The starting design is a 64-residue minibinder that rests its second and third helices against a bacterial DUF5615 domain-containing protein. All structures and binding outcomes described here are computed, and none has been measured in an experiment.

Target sequence: MGLEAPLFIRLYLDEDVHKRVASALRLRHFDVISAHEVGRWGFSDEEQLTYAATEGRALFTYNTPDYLRVHLDWLQRGKEHYGIIVSDQLPIGETVRRLLNLLNRVTADEMRNEIRWLQAFK

Starting design: MSDREEALEIIDEIEEIVKDMPGTLPEKLVRILRRALRRGADPRIALEKAKNGLDIAEDLKARQ

A model of the two together, with the target as the first chain:
Amino acid sequence: MGLEAPLFIRLYLDEDVHKRVASALRLRHFDVISAHEVGRWGFSDEEQLTYAATEGRALFTYNTPDYLRVHLDWLQRGKEHYGIIVSDQLPIGETVRRLLNLLNRVTADEMRNEIRWLQAFK
Amino acid sequence: MSDREEALEIIDEIEEIVKDMPGTLPEKLVRILRRALRRGADPRIALEKAKNGLDIAEDLKARQ
Repeated sequence: MGLEAPLFIRLYLDEDVHKRVASALRLRHFDVISAHEVGRWGFSDEEQLTYAATEGRALFTYNTPDYLRVHLDWLQRGKEHYGIIVSDQLPIGETVRRLLNLLNRVTADEMRNEIRWLQAFK
Repeated sequence: MSDREEALEIIDEIEEIVKDMPGTLPEKLVRILRRALRRGADPRIALEKAKNGLDIAEDLKARQ
């Protein structure tokens, strides 16, 4: 029971999320990167989740239906991830505010293998 | 000052900042990090996480 397990959610923003969301969250001391910043365009939803999982990051997306399907498929197959956060489309400012509410309450352990709706953190 | 001693000082500082903020990440961190140090966790890792937690706690306080 050491500290090698992550405590803070590390976040990866899907390509449909503006990269300024990542930079805004980093100003607030969170480890966040976006698909745009690392040049990951044109990958499937499963490929994006695989990348996030390989990097130890929860994934944030506006594409709720597709990622819910990927999550349920992974659950059936016994594949693990560091969490998925889904939302309807929102302005950048509101997205940042709700993500900060989540990040300031939820540990990485609590997010592991979960899917959560950003609406719950408005 | 050893890393353990420095980590514990920072944890104490976080606790003071968030004493009125139950359920927040840094409030949870205080309990997690103290427990880990009592159980022999690497104090350098604890210090690193405590420093990050302090940044988060100070940001939360500033926005109250």

On binder helix 2, Leu25 lies against target Phe8, Asn104 and Thr107, and its backbone hydrogen-bonds to that of Asn104. Binder Lys28 forms a salt bridge with target Glu110, while binder Leu29 and Ile32 cover target Leu7. Binder Leu33, Ala36, Ala41, Ile45 and Lys49 gather around target Leu3. Along helix 3, binder Asn52 and Ile56 meet target Phe8, and binder Asp55, Asp59 and Arg63 run past target His29 and Arg28. Every edit is made to the binder, and each design is compared with its parent, the best design up to that point.

The first design, Thr24Ser + Asp59Glu, is predicted to bind far worse. In the parent, Thr24 only grazes target Asn104 and Arg105, whereas Asp59 forms a salt bridge with target Arg28. Glutamate keeps the charge but carries it one carbon farther out, which may spoil the fit. The variant has no reliable modelled pose, however, and either edit could be responsible.

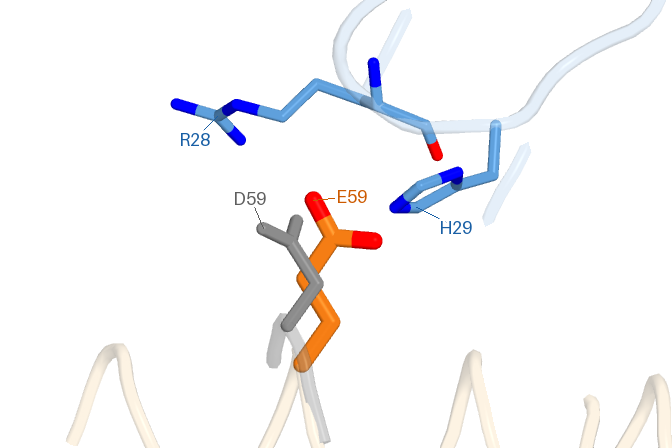
Asp59Glu beside target Arg28 and His29, with the old side chain in gray, the new one in orange and target residues in blue. Each close-up shows one of several predicted models, with close polar atoms joined by dashes; the text follows the consensus of the predictions, so the two can differ.

Leu25Lys is expected to reduce affinity greatly. The parent's leucine sits between target Phe8, Asn104 and Thr107, and with lysine the binder cannot be placed with confidence. A likely reason is the cost of drawing a long, charged side chain out of water into a site suited to hydrocarbon.

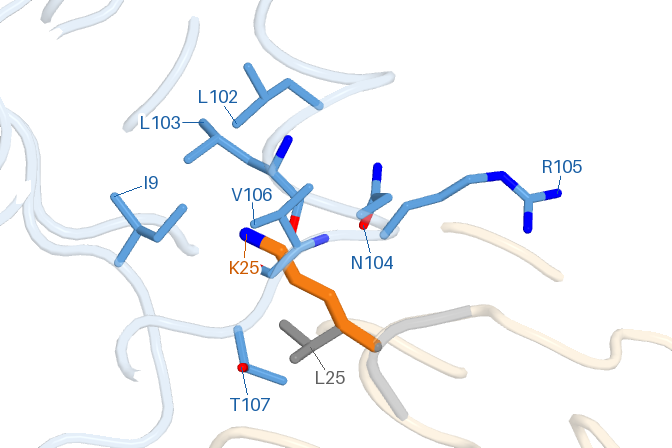
Leu25Lys, laid onto the parent's pose, near target Ile9 and Leu102 through Thr107.

With Leu25Pro + Ile56Leu, predicted binding is sharply reduced, and no dependable complex emerges. Proline lacks an amide hydrogen and constrains the chain, so it may disrupt the backbone hydrogen bond to target Asn104. The edit at position 56, which faces target Phe8 and Phe30, cannot be judged separately here.

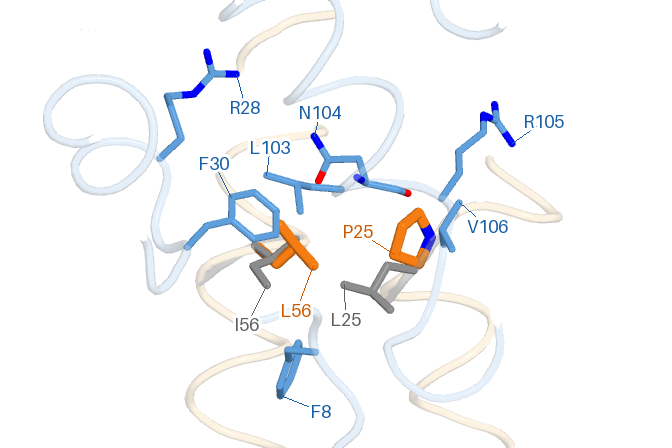
Leu25Pro + Ile56Leu, laid onto the parent's pose, with target Phe8, Arg28, Phe30 and Asn104 among the residues drawn.

Asp55Leu is expected to enhance affinity. Both side chains lie against target His29, so the partner stays the same while the chemistry changes. Leucine probably offers the histidine ring a better nonpolar surface, and it sheds water more easily than a carboxylate does. This design becomes the parent.

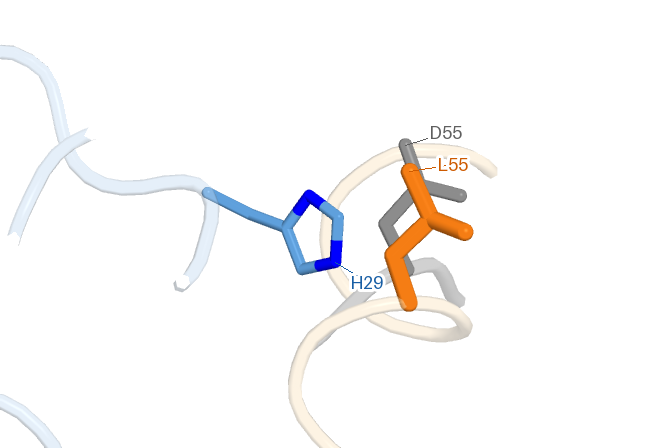
Asp55Leu next to target His29.

The design with Asn52Trp + Arg63Leu is predicted to bind much worse. Trp52 retains the contact with target Phe8 and adds a hydrogen bond to the backbone of target His29. Leu63 still touches target Arg28 and removes a close pairing of positive charges. These changes look favorable, so the contacts do not explain the loss.

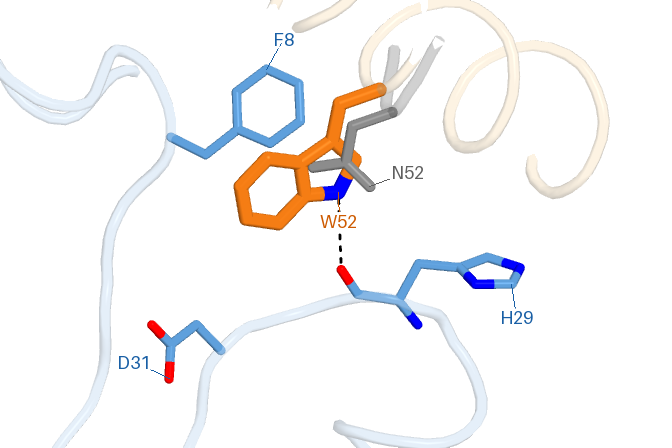
Asn52Trp with target Phe8, His29 and Asp31.

For Leu25Trp, predicted binding is greatly reduced. Leucine's fit against target Phe8, Asn104 and Thr107 gives way to a complex with no well-defined arrangement. Tryptophan is also hydrophobic, which suggests that its large, rigid ring system is the problem.

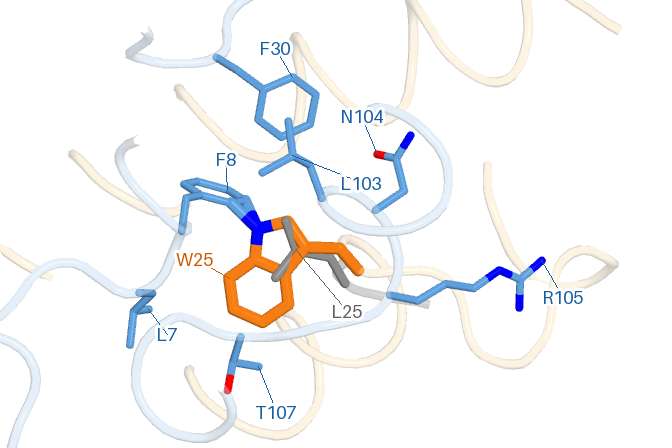
Leu25Trp among target residues including Leu7, Phe8, Phe30, Asn104 and Thr107.

Leu25Val + Ile56Leu is predicted to bind better. Val25 keeps the leucine's contacts and backbone hydrogen bond, and also meets target Arg105 and Val106. Leu56 adds target His29 to its neighbors Phe8 and Phe30. The shorter valine may let helix 2 settle closer, although the credit cannot be divided between the edits. Both pass into the new parent.

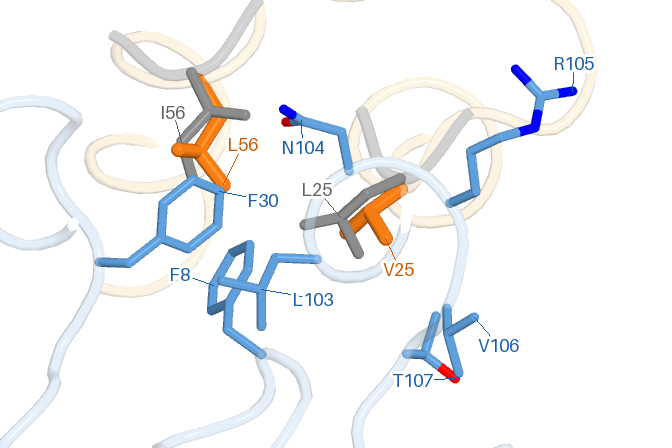
Leu25Val + Ile56Leu with target Phe8, Phe30 and Leu103 through Thr107.

Val25Tyr + Lys49Leu is expected to reduce affinity severely. In the parent, Val25 nestles against target Phe8 and Asn104 through Thr107, and Lys49 lies along target Leu3 and Leu7. The variant finds no convincing pose. Crowding by tyrosine would agree with the tryptophan result at position 25, but Lys49Leu may contribute.

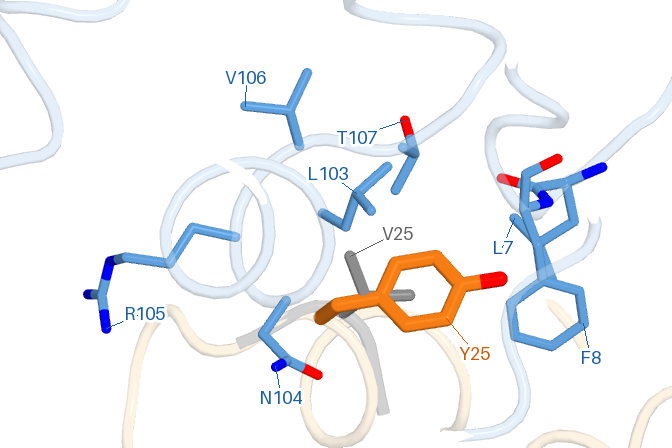
Val25Tyr, laid onto the parent's pose, near target Leu7, Phe8 and Leu103 through Thr107.

Glu58Arg leaves predicted binding essentially unchanged. Neither side chain makes a lasting contact with the target from this position on helix 3, which probably explains why even a charge reversal is tolerated. The edit is not kept.

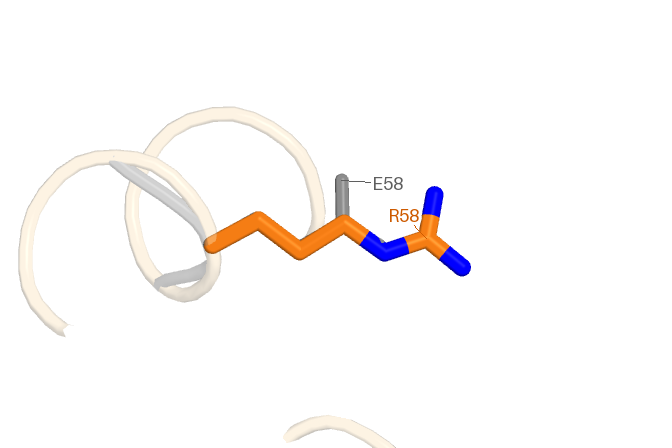
Glu58Arg, with no target residue near enough to be drawn.

With Ile32Val + Leu56Ile, predicted binding is improved. Val32 still touches target Leu7, and the restored Ile56 still meets target Phe8, His29 and Phe30. The differences appear elsewhere: binder Val25 reaches target Leu7, binder Pro26 reaches target Phe8, and binder Asp59 hydrogen-bonds to target His29. In exchange, binder Lys28 loses a hydrogen bond to the backbone of target Arg105, and binder Lys49 and Asn52 part from target Leu7 and Phe8, respectively. The gain may reflect a small reseating of the binder and cannot be assigned to one edit. Both are carried forward.

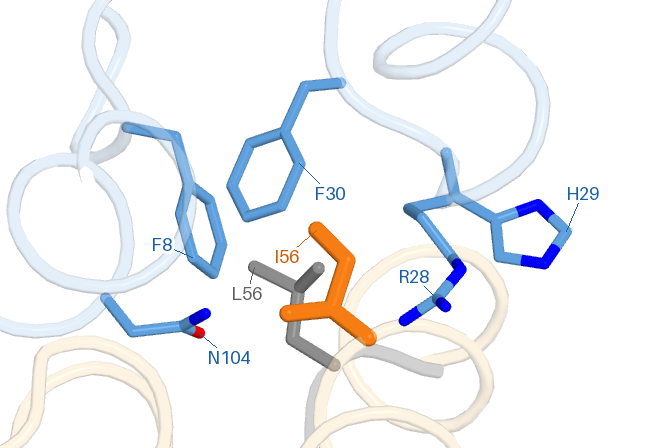
Leu56Ile with target Phe8, Arg28, His29, Phe30 and Asn104.

Asp59Trp is predicted to bind worse. Tryptophan remains against target Arg28 but gives up the hydrogen bond to target His29, as well as the negative charge that complements the arginine. These losses seem to outweigh a new hydrogen bond between binder Arg63 and target Asn101.

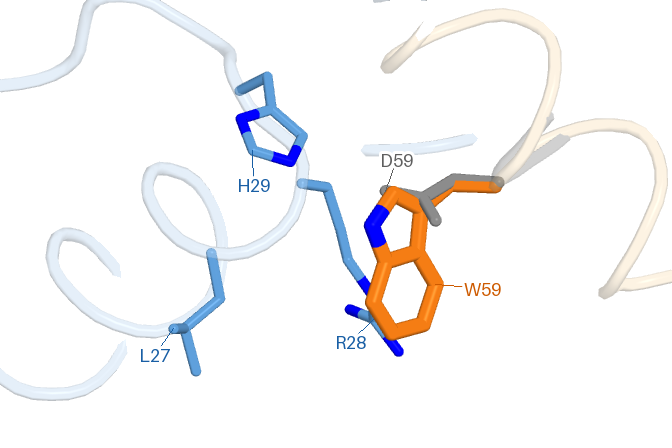
Asp59Trp beside target Leu27, Arg28 and His29.

Ala41Asp + Ile45Val has little effect on predicted binding, and the parent stays. Both positions touch target Leu3 before and after, and binder Arg63 gains a hydrogen bond to target Asn101. Position 41 lies in a loop, where a carboxylate may be able to remain in water.

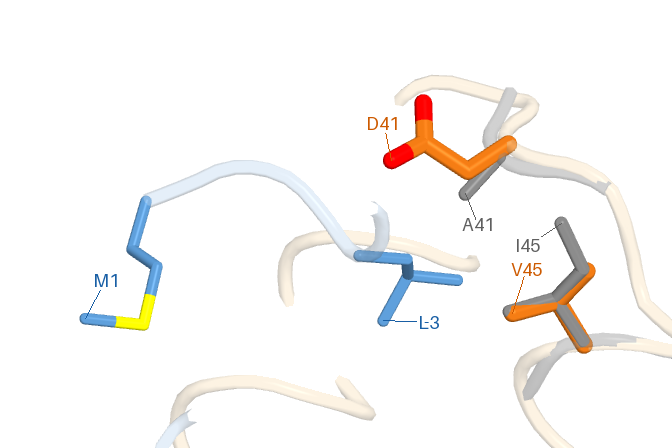
Ala41Asp + Ile45Val near target Met1 and Leu3.

Ala41Tyr + Asp59Gln is expected to reduce affinity. Tyr41 spreads over target Met1, Gly2 and Leu3, where alanine meets only Leu3. Gln59 stays against target Arg28 but is uncharged and loses the hydrogen bond to target His29. The resemblance to Asp59Trp points toward position 59, though the edits are not separated. A broader contact surface does not ensure a better design.

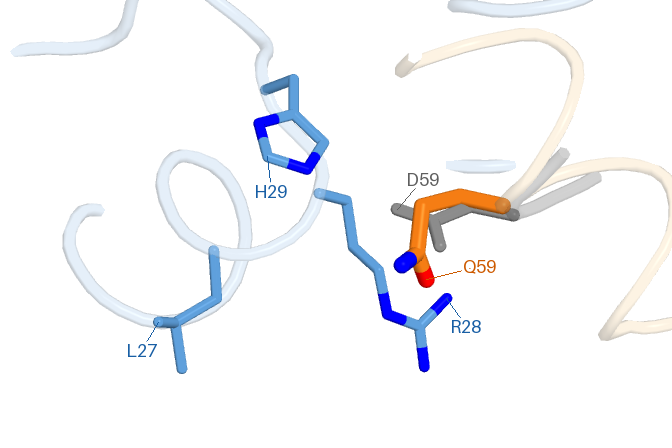
Asp59Gln beside target Leu27, Arg28 and His29.

After Arg63Gln, predicted binding is about the same, so the edit is set aside. Glutamine removes the positive charge near target Arg28 but only brushes target Leu100, on which the arginine rests. Binder Asp59 meanwhile trades its hydrogen bond to target His29 for a salt bridge with target Arg28. The gains and losses plausibly cancel.

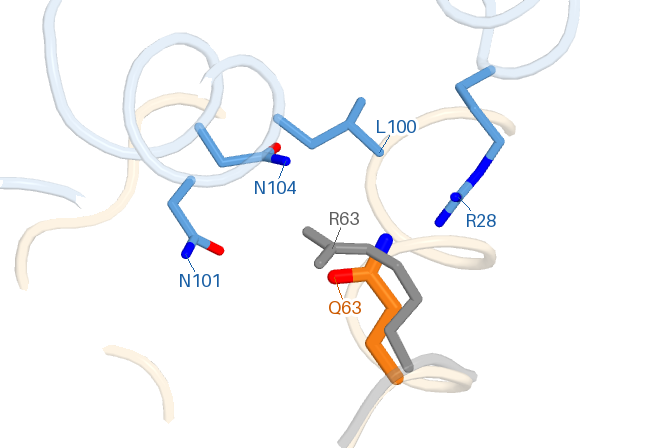
Arg63Gln with target Arg28, Leu100, Asn101 and Asn104.

The Asn52Gln design is predicted to bind worse. Asparagine makes only glancing contact with target His29, whereas the longer glutamine hydrogen-bonds to its backbone. The contacts do not account for the outcome, although the same bond appears in the unfavorable Trp52 design. A new hydrogen bond need not repay the cost of ordering a side chain and displacing water.

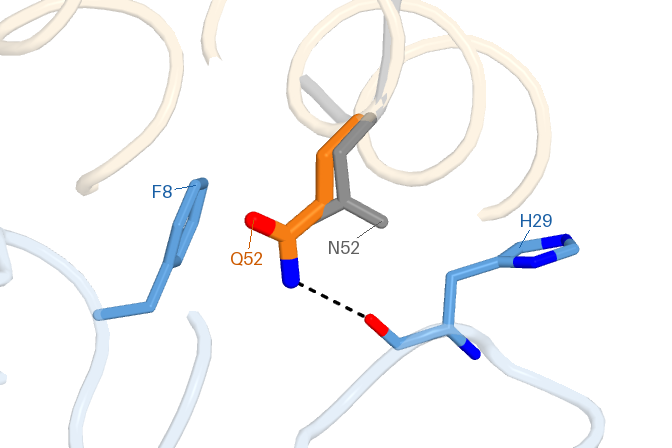
Asn52Gln near target Phe8 and His29.

Gly23Ser + Asp59Met is expected to reduce affinity markedly, and the binder's placement becomes uncertain. Gly23 scarcely meets target Arg105, but glycine may permit a loop shape that serine disfavors. Methionine cannot reproduce the polar interactions of Asp59 around target Arg28 and His29. Either edit, or both, could cause the loss.

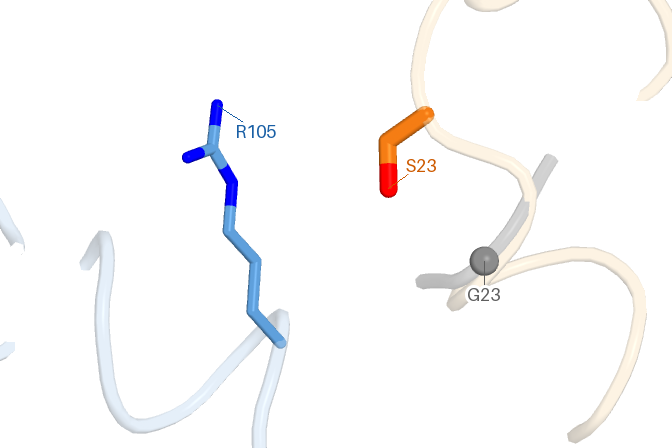
Gly23Ser, laid onto the parent's pose, beside target Arg105.

With Val32Glu + Ala41Glu, predicted binding is effectively unchanged. Glu32 takes over valine's contact with target Leu7, while Glu41 stays against target Leu3 and adds a hydrogen bond to its backbone. Each glutamate may pack through its methylene groups and leave its charge largely in water. Neither edit is retained.

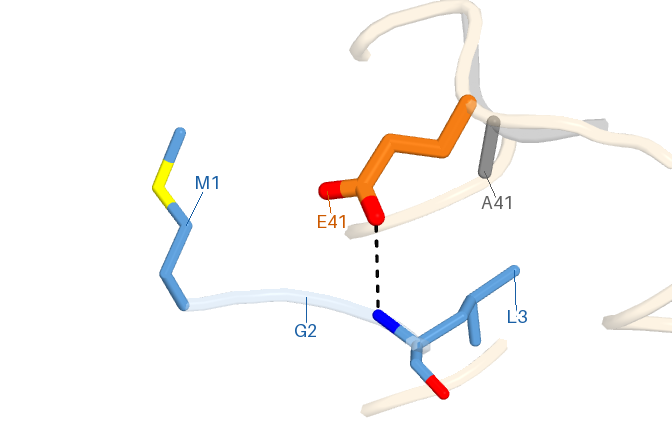
Ala41Glu with target Met1, Gly2 and Leu3.

Ile45Val alone is predicted to bind about as well as the parent, which is kept. Valine is one carbon smaller but still reaches target Leu3, so isoleucine's extra carbon appears to add little here.

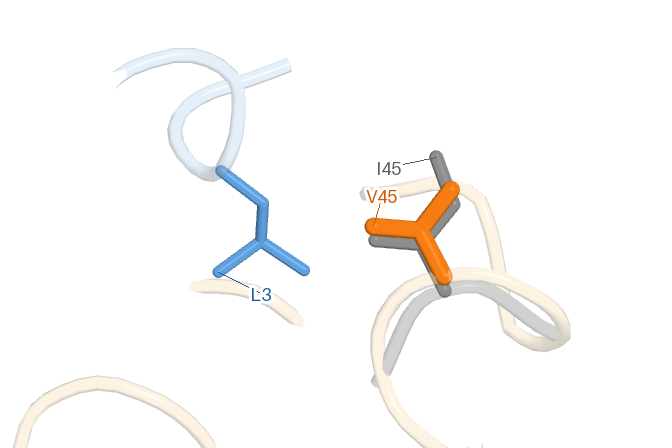
Ile45Val next to target Leu3.

Lys49Trp is expected to leave affinity much as it is, and is not adopted. Lysine lies against target Leu3 and hydrogen-bonds to its backbone. Tryptophan gives up that bond but covers target Ala5 and Pro6 as well as Leu3, while binder Asp59 loses its contact with target Arg28. The wider nonpolar contact may simply offset what is lost.

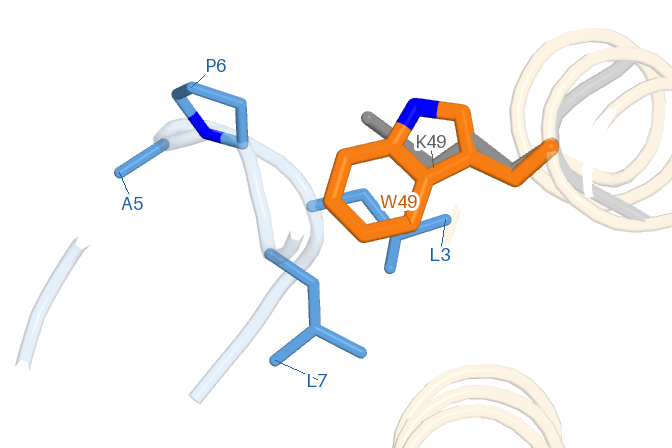
Lys49Trp with target Leu3, Ala5, Pro6 and Leu7.

The best design of the series carries Leu25Val + Ile32Val + Asp55Leu, with position 56 back at its starting isoleucine. It is predicted to bind far better than the starting design, and its interface is modelled with confidence.

Final design: MSDREEALEIIDEIEEIVKDMPGTVPEKLVRVLRRALRRGADPRIALEKAKNGLLIAEDLKARQ

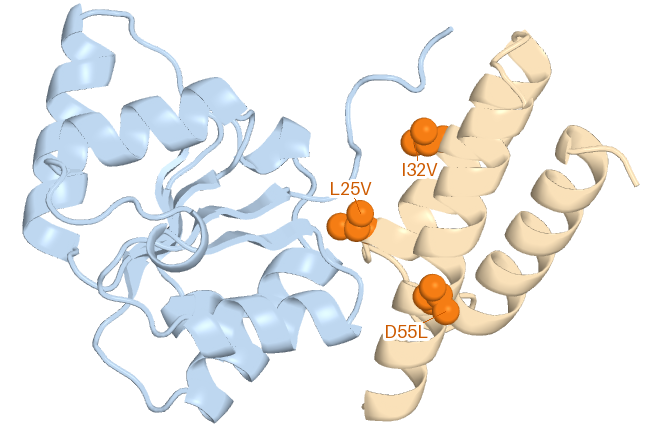
The whole final complex, with the target in pale blue, the binder in pale orange and the side chains that differ from the start as orange spheres.

Against this target, the predictions favor a compact aliphatic residue at binder position 25, seated between target Phe8 and the stretch from Asn104 to Thr107, with its backbone free to hydrogen-bond. Valine or leucine fits, whereas every design with lysine, proline or an aromatic residue there fares far worse. Nonpolar side chains carry much of the remaining interface: binder Leu29 on target Leu7 and Phe8, isoleucine or leucine at binder position 56 on target Phe8 and Phe30, and leucine in preference to aspartate at binder position 55, against target His29.

Among polar residues, the predictions favor aspartate at binder position 59, beside target Arg28 and His29, and asparagine over the larger residues tried at binder position 52. The salt bridge from binder Lys28 to target Glu110 persists, though no edit tests it. Binder positions 32, 41, 45 and 49, around the target's N-terminal loop, are more permissive, as are positions 58 and 63. The changes to avoid are bulk, charge or proline at position 25, a longer side chain at position 52, and replacement of Asp59.